Substitutions in an antibody Fv modelled against a dehydratase

The target was 3-hydroxyacyl-ACP dehydratase from Mucilaginibacter.

Target, whose residues carry no prefix: MPVNNNDLFHVLRIDKLDGMIVAKLGIDRDSEILKGHFPGHPVVPGACMLQVVKDVLEDSLGTTLRLKKADHLKFMSLVDPTERETVQLEIVYRDAGQEETFVTAKVSADENICFKLQCTFVKI

Starting Fv, with heavy (H:) and light (L:) chains each numbered sequentially: VH: EVQLVESGGGLVQPGGSLRLSCAASGFTSSNLDMHWVRQAPGKGLEWVASIIHFGRLTSYADSVKGRFTISADTSKNTAYLQMNSLRAEDTAVYYCAREDDYLIAYWGQGTLVTVSS VL: DIQMTQSPSSLSASVGDRVTITCRASQSIQFSVAWYQQKPGKAPKLLIYSANFLLSGVPSRFSGSRSGTDFTLTISSLQPEDFATYYCQQQYSTKLTFGQGTKVEIK

Predicted starting complex, target first:
Amino acid sequence: MPVNNNDLFHVLRIDKLDGMIVAKLGIDRDSEILKGHFPGHPVVPGACMLQVVKDVLEDSLGTTLRLKKADHLKFMSLVDPTERETVQLEIVYRDAGQEETFVTAKVSADENICFKLQCTFVKI
Amino acid sequence: EVQLVESGGGLVQPGGSLRLSCAASGFTSSNLDMHWVRQAPGKGLEWVASIIHFGRLTSYADSVKGRFTISADTSKNTAYLQMNSLRAEDTAVYYCAREDDYLIAYWGQGTLVTVSS
Amino acid sequence: DIQMTQSPSSLSASVGDRVTITCRASQSIQFSVAWYQQKPGKAPKLLIYSANFLLSGVPSRFSGSRSGTDFTLTISSLQPEDFATYYCQQQYSTKLTFGQGTKVEIK
Repeated sequence: MPVNNNDLFHVLRIDKLDGMIVAKLGIDRDSEILKGHFPGHPVVPGACMLQVVKDVLEDSLGTTLRLKKADHLKFMSLVDPTERETVQLEIVYRDAGQEETFVTAKVSADENICFKLQCTFVKI
Repeated sequence: EVQLVESGGGLVQPGGSLRLSCAASGFTSSNLDMHWVRQAPGKGLEWVASIIHFGRLTSYADSVKGRFTISADTSKNTAYLQMNSLRAEDTAVYYCAREDDYLIAYWGQGTLVTVSS
Repeated sequence: DIQMTQSPSSLSASVGDRVTITCRASQSIQFSVAWYQQKPGKAPKLLIYSANFLLSGVPSRFSGSRSGTDFTLTISSLQPEDFATYYCQQQYSTKLTFGQGTKVEIK
């Protein structure tokens, strides 16, 4: 992978509520990340879903975060970027003291949950 | 055959109040993700207020914050804009617009509010 | 607050001309831009969402593009029904601000 960040997702819409973020994300079908997964039938890598949760939360909070602990991380179904142009991201977060943030997040395509995360980030 | 119909506009004195209504019909979704956008005579569009995510997010332009309140009644398929402490600069055509899946594609035809002595 | 600086404020063009309208965002908003057309006495009509996606039923002569914080609406071959005022709108913050508008007039 290039040293520069090669984002698979980009923001089409973002709504920031108190303790909650709802975003519509576009998938960059030309991303180099997709070329290495399931030759001929690219699939959005699960690691990209964790990364986009972190990136969106960092942007929304105006801070840099490090994953301290992932309590639950589930990949429920595959996202096929040739069949799916967008996904929805929902992040619920709360301040847990000691520079920590508890997070519950999900990524869905239409009504199908593709990824769920419960974790703790710490402010760097 | 979806439709949005604004009502409640009219002439009002400075300091007065009006309540605008936006009645939705023909939509299949039960939520009322709604926006109010105004346009003063001969001027551009100005976003005024939003109510989205089942009422969990309300937001207001700085020019109206503290004076205007957006609300929705899903049992009546109607959104409202309560406008208090009206000023001459609030004179505009007020449009309601509905958002479905982040697209603000459905608009009413507007209702005129005139604030004048 | 995110400001959208739209230019030009007006332009005159002939049928068949290529027309370009630009909005600049005061900060990164990624692809969170919509474009609207408004004719006199009518409500705005959504043309473009997500910076470069054409709403179903909008003629293919309309297109949108993004370069950093610069967003462009292009009409490849202006038609008589395209004389209107055009607005961009950012959707990256809870305050859904519009650009100032661009009036496209027939020459």

All structures were computed, and every change in binding reflects how a structure prediction model scored that variant's interface, with nothing measured.

The first design, H:R56I/H:L57I/L:Q30Y/L:F53R, ranked far lower than the start. H:R56 and H:L57 had rested against L17, L:Q30 had hydrogen-bonded to the V11 backbone, and L:F53 had only grazed E85. The variant could not be placed reliably on the target, so its new contacts and the substitution responsible were unknown.

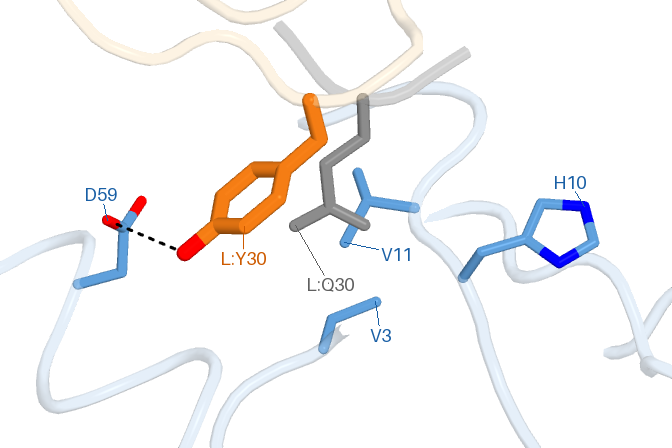
L:Q30Y near V3, H10, V11 and D59, with the old side chain gray, the new one orange and target residues blue. Throughout, dashed lines are the polar contacts of just the one model drawn; a bond that most other predictions lack is treated as absent in the text.

With H:D101Y alone, the modelled interface deteriorated sharply. This CDR-H3 aspartate had formed a salt bridge with K24, and no dependable pose remained without it. Tyrosine is bulky and neutral, so either crowding or the missing charge could have been responsible.

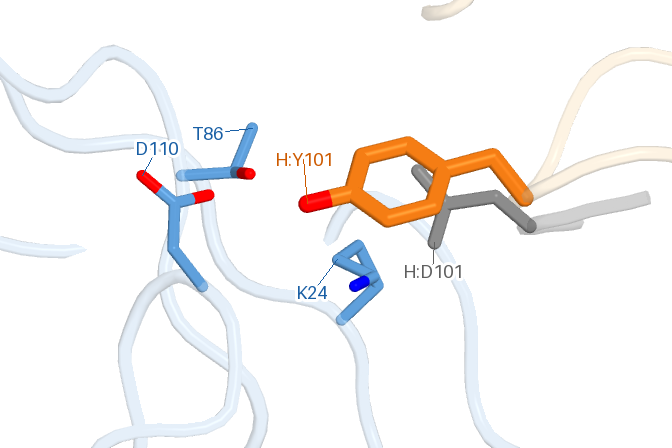
H:D101Y near K24, T86 and D110.

H:E99Y/H:D101K/H:Y102R/L:Y92Q was far inferior by the score. It removed the acids paired with R13 and K24 and put positive charges into CDR-H3, plausibly repelling that basic patch. It also removed the L:Y92 ring, which had lain against V11 and I14. The model found no convincing arrangement.

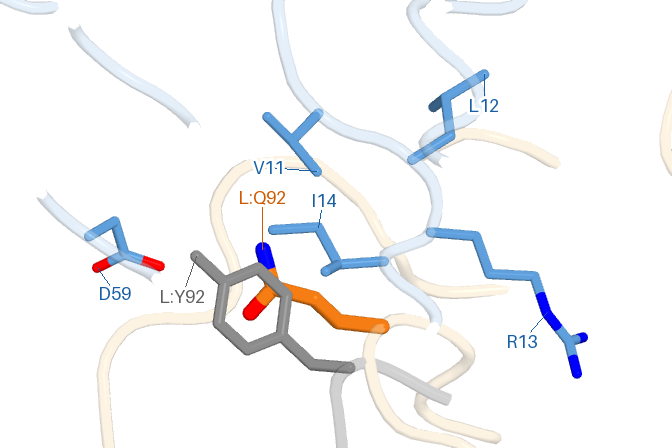
L:Y92Q near V11, L12, R13, I14 and D59.

The modelled interaction became much weaker with H:R56V/H:Y102W/L:F53Y/L:Y92W. H:Y102 had fitted against L12, R13 and K24, and L:Y92 had hydrogen-bonded to D59. Tryptophan keeps aromatic character but needs more room and lacks the hydroxyl. With the pose uncertain and other positions changed, poor fit remained only a possibility.

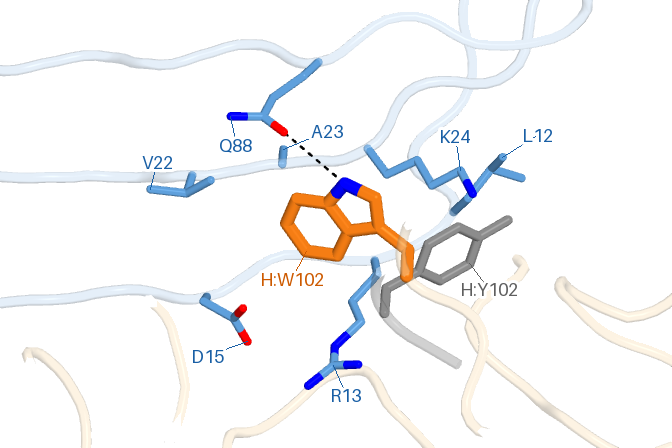
H:Y102W near L12, R13, D15 and K24.

H:D101L was predicted to be very harmful, and it left the pose unresolved. Leucine is much closer to aspartate in size than tyrosine is, but cannot pair with K24. This suggested that the position needed the carboxylate itself.

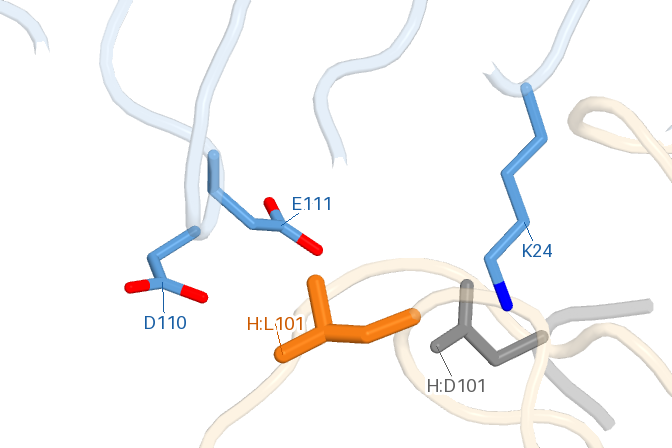
H:D101L near K24, D110 and E111.

Next came H:I52Y/H:H53N/L:F31I/L:S32G, which ranked far lower. In CDR-H2, H:I52 had touched D15, and H:H53 had hydrogen-bonded to it. In CDR-L1, L:F31 had leaned on H10, and L:S32 had bonded to the L12 backbone. Disturbing both loops left no trustworthy pose from which to separate the effects.

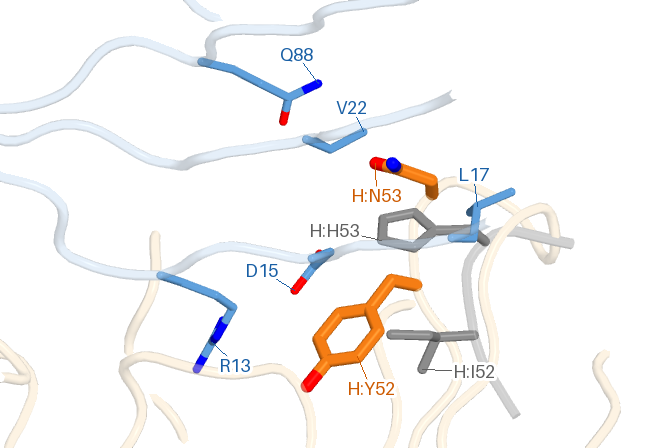
H:I52Y/H:H53N near R13, D15, L17 and V22.

For H:R56L/H:E99Q/L:I29W/L:Q91E, the modelled interface deteriorated greatly. Glutamine retains the shape of H:E99 but loses the charge that paired with R13. The light-chain substitutions added bulk and charge where contact had been faint, near V11 and R13 respectively. Any of these might have mattered, since the binder's placement was unreliable.

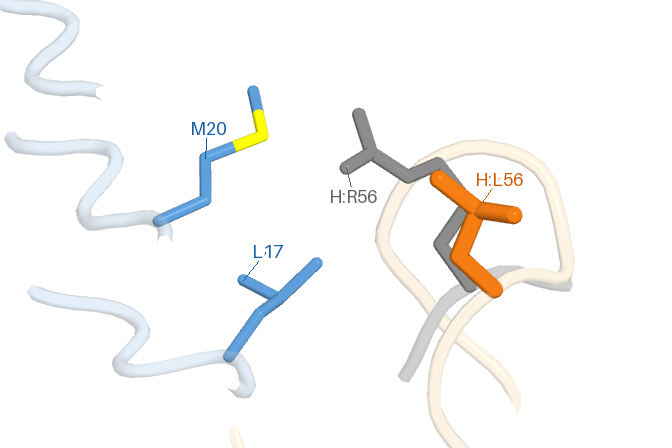
H:R56L near L17 and M20, with the variant laid onto the earlier pose.

H:E99K/H:Y102M/L:Q30E/L:F31G was also much inferior by the score, with no settled pose. Lysine reversed the charge facing R13, a likely penalty, while the rings that had met L12 and H10 disappeared. The start remained the running best.

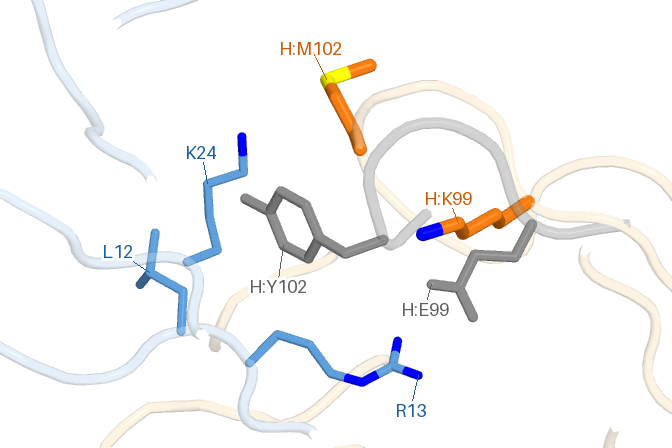
H:E99K/H:Y102M near L12, R13 and K24, with the variant laid onto the earlier pose.

With H:G55P, the modelled interface improved. The CDR-H2 glycine had made no consistent contact, whereas proline nestled against V22 and E90. The pose shifted: H:F54 reached D110 and E111, H:H53 left D15 and L17, and H:D101 came close to the like-charged E85. Proline supplies nonpolar surface and restricts the backbone, which may together have favored the new placement. This design became the running best.

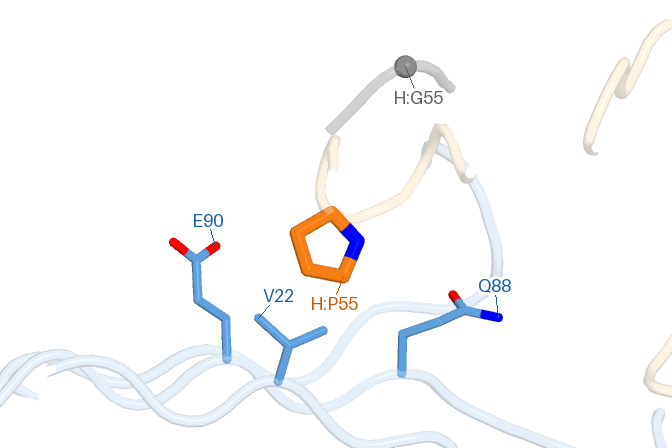
H:G55P near V22, Q88 and E90, with the old binder laid onto the new pose.

On that background, H:I52W/H:D101Y/L:Q91F/L:L96D ranked far lower. H:D101 had by now been hydrogen-bonding to T86, and L:Q91 had a backbone hydrogen bond with R13, which H:I52 and L:L96 only brushed. No credible pose emerged. Losing the aspartate was a reasonable suspect, although the added bulk could also have interfered.

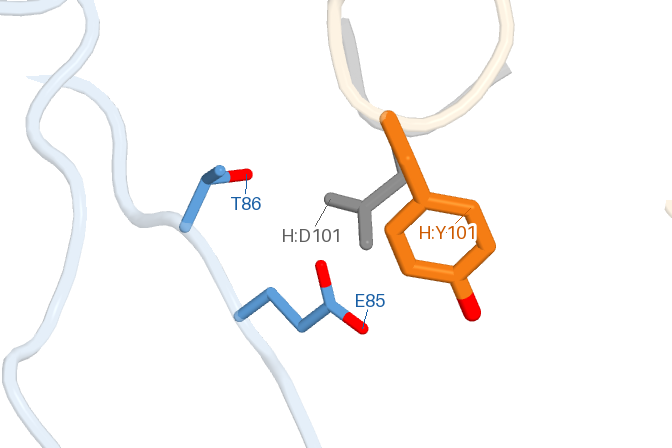
H:D101Y near E85 and T86, with the variant laid onto the earlier pose.

H:F54Y/L:Q30Y/L:S93I/L:T94S made the modelled interaction weaker. H:Y54 extended its reach to S108 and I113, and L:Y30 bonded to the M1 backbone. In CDR-L3, however, isoleucine lost the L:S93 hydrogen bond to D15, while L:S94 kept its hydrogen bonds but no longer lay snugly against R13 and D15. Those losses may have outweighed the gains.

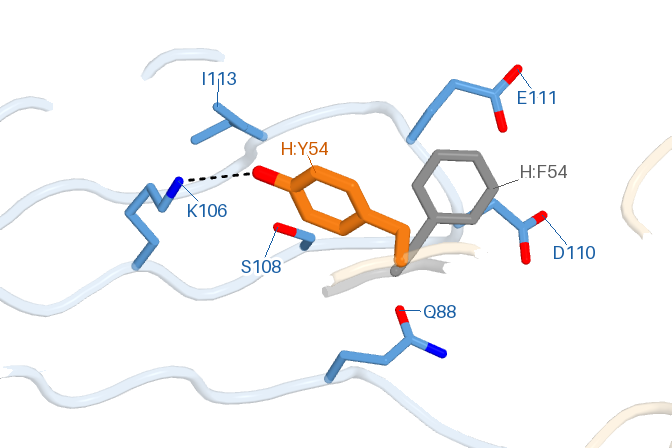
H:F54Y near S108, D110, E111 and I113.

H:F54S/H:Y102A/L:F31I/L:F53R was superior by the score. H:S54 traded ring contacts for a hydrogen bond to the D110 backbone. H:A102 met E85 where tyrosine had met L12 and K24, and L:I31 covered L12, which phenylalanine had not steadily touched in this pose. L:R53 gained a salt bridge with E85, despite nearing the positive R29, and H:D101 lost its unfavorable approach to E85.

Smaller side chains may have let the loops settle, but no substitution could be credited alone. L:F31I and L:F53R had both appeared in poorly ranked combinations, showing how little a group reveals about its members. All four were carried into the new running best.

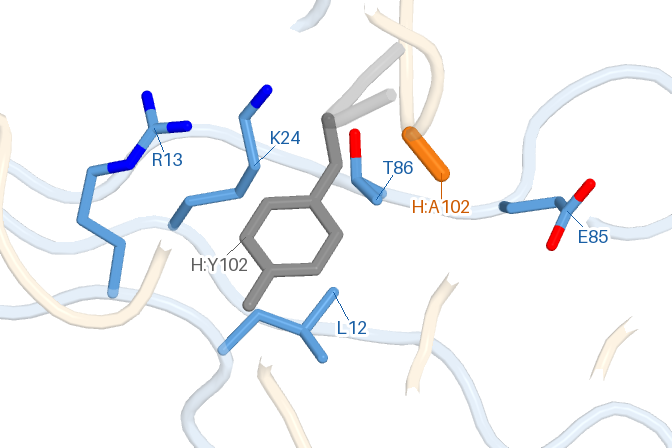
H:Y102A near L12, K24, E85 and T86.

L:S32K/L:Y49F/L:S50I/L:L96S was predicted to be severely harmful. It removed the hydroxyls through which L:S32 bonded to the L12 backbone and the framework residue L:Y49 bonded to E85. L:S50 and L:L96 had made only marginal contact. The lost hydrogen bonds offered a plausible cause, but the pose was too uncertain to confirm it.

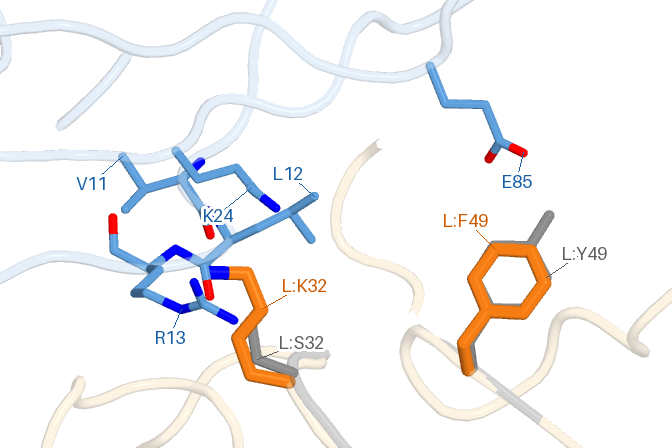
L:S32K/L:Y49F near L12, R13 and E85, with the variant laid onto the earlier pose.

After H:D101I, the modelled interface deteriorated steeply. The aspartate had formed a salt bridge with R84 and hydrogen bonds to T86 and the backbone of E85 and T86. Isoleucine merely touched T86, and a new salt bridge between H:D33 and K24 did not compensate. As in the starting pose, this site appeared to need an acidic side chain.

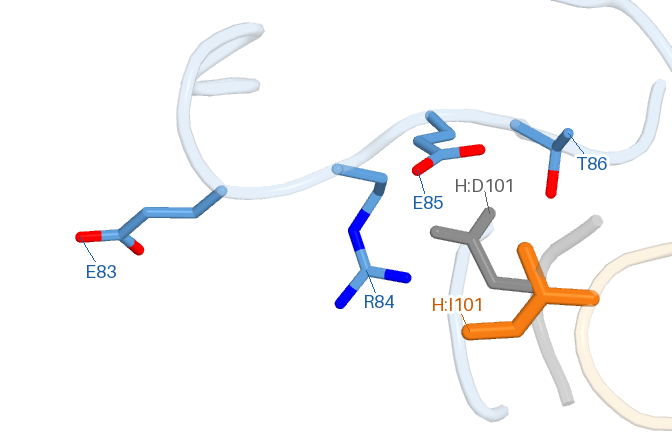
H:D101I near E83, R84, E85 and T86.

L:Y92Q, this time alone, ranked far lower. Glutamine preserved the main-chain hydrogen bond with I14 but lost the ring's contact with L12 and I14, and heavy-chain contacts with D110 and V22 also fell away. The tyrosine's cover of these nonpolar residues probably helped hold the whole pose.

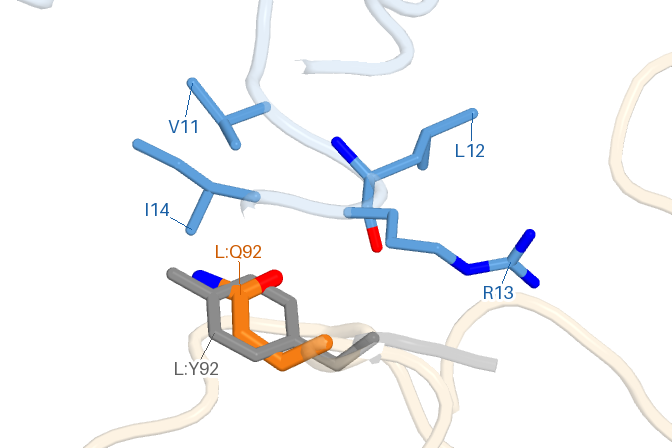
L:Y92Q near V11, L12, R13 and I14.

H:N31E/H:P55F/L:R53I/L:S93K left the modelled interface about unchanged. H:E31 gained a salt bridge with R84 but sat near the acidic D110, and H:F55 spread over V22, A23, K24 and Q88. L:I53 lost both the attraction to E85 and the repulsion from R29, while L:K93 exchanged a hydrogen bond with D15 for one with the I14 backbone. Gains and losses seemed to cancel, and the running best was retained.

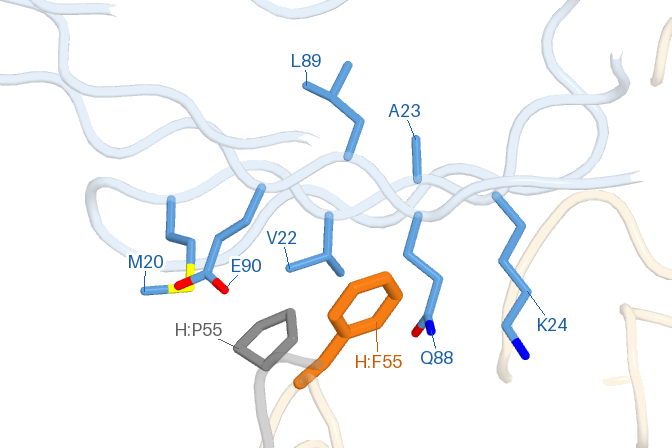
H:P55F near V22, A23, K24 and Q88.

The best design overall carried H:F54S/H:G55P/H:Y102A/L:F31I/L:F53R. It ranked far higher than the start and had a confidently predicted interface.

Final Fv: VH: EVQLVESGGGLVQPGGSLRLSCAASGFTSSNLDMHWVRQAPGKGLEWVASIIHSPRLTSYADSVKGRFTISADTSKNTAYLQMNSLRAEDTAVYYCAREDDALIAYWGQGTLVTVSS VL: DIQMTQSPSSLSASVGDRVTITCRASQSIQISVAWYQQKPGKAPKLLIYSANRLLSGVPSRFSGSRSGTDFTLTISSLQPEDFATYYCQQQYSTKLTFGQGTKVEIK

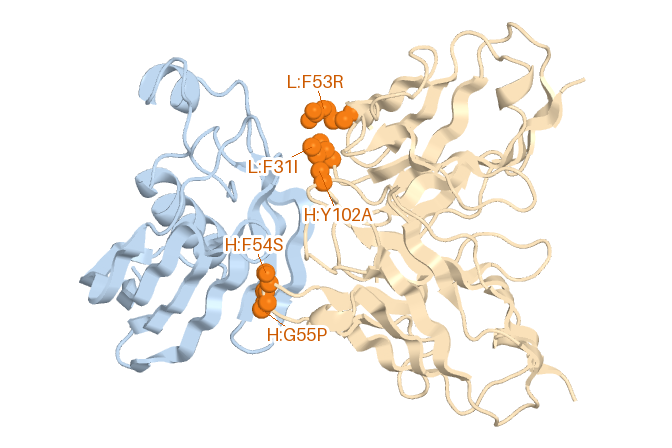
The final complex, with the target pale blue, the binder pale orange and side chains differing from the start as orange spheres.

For this target, the predictions favor acids in CDR-H3 and nonpolar cover over the exposed strands. Single substitutions gave the firmest evidence: aspartate at H:101 for the R84 to T86 region, tyrosine at L:92 against L12 and I14, and proline in preference to glycine at H:55 beside V22. Phenylalanine at H:55 was tolerated in combination.

With less certainty, the predictions favor glutamate at H:99 for R13 and K24, and hydroxyl groups at L:32 for the L12 backbone, L:49 for E85, and L:93 and L:94 for D15. Small residues at H:54 and H:102, isoleucine at L:31 and arginine at L:53 were supported only as a set. The changes to avoid are neutralizing or reversing the CDR-H3 acids, removing the L:Y92 ring, and giving up established hydrogen bonds for extra bulk.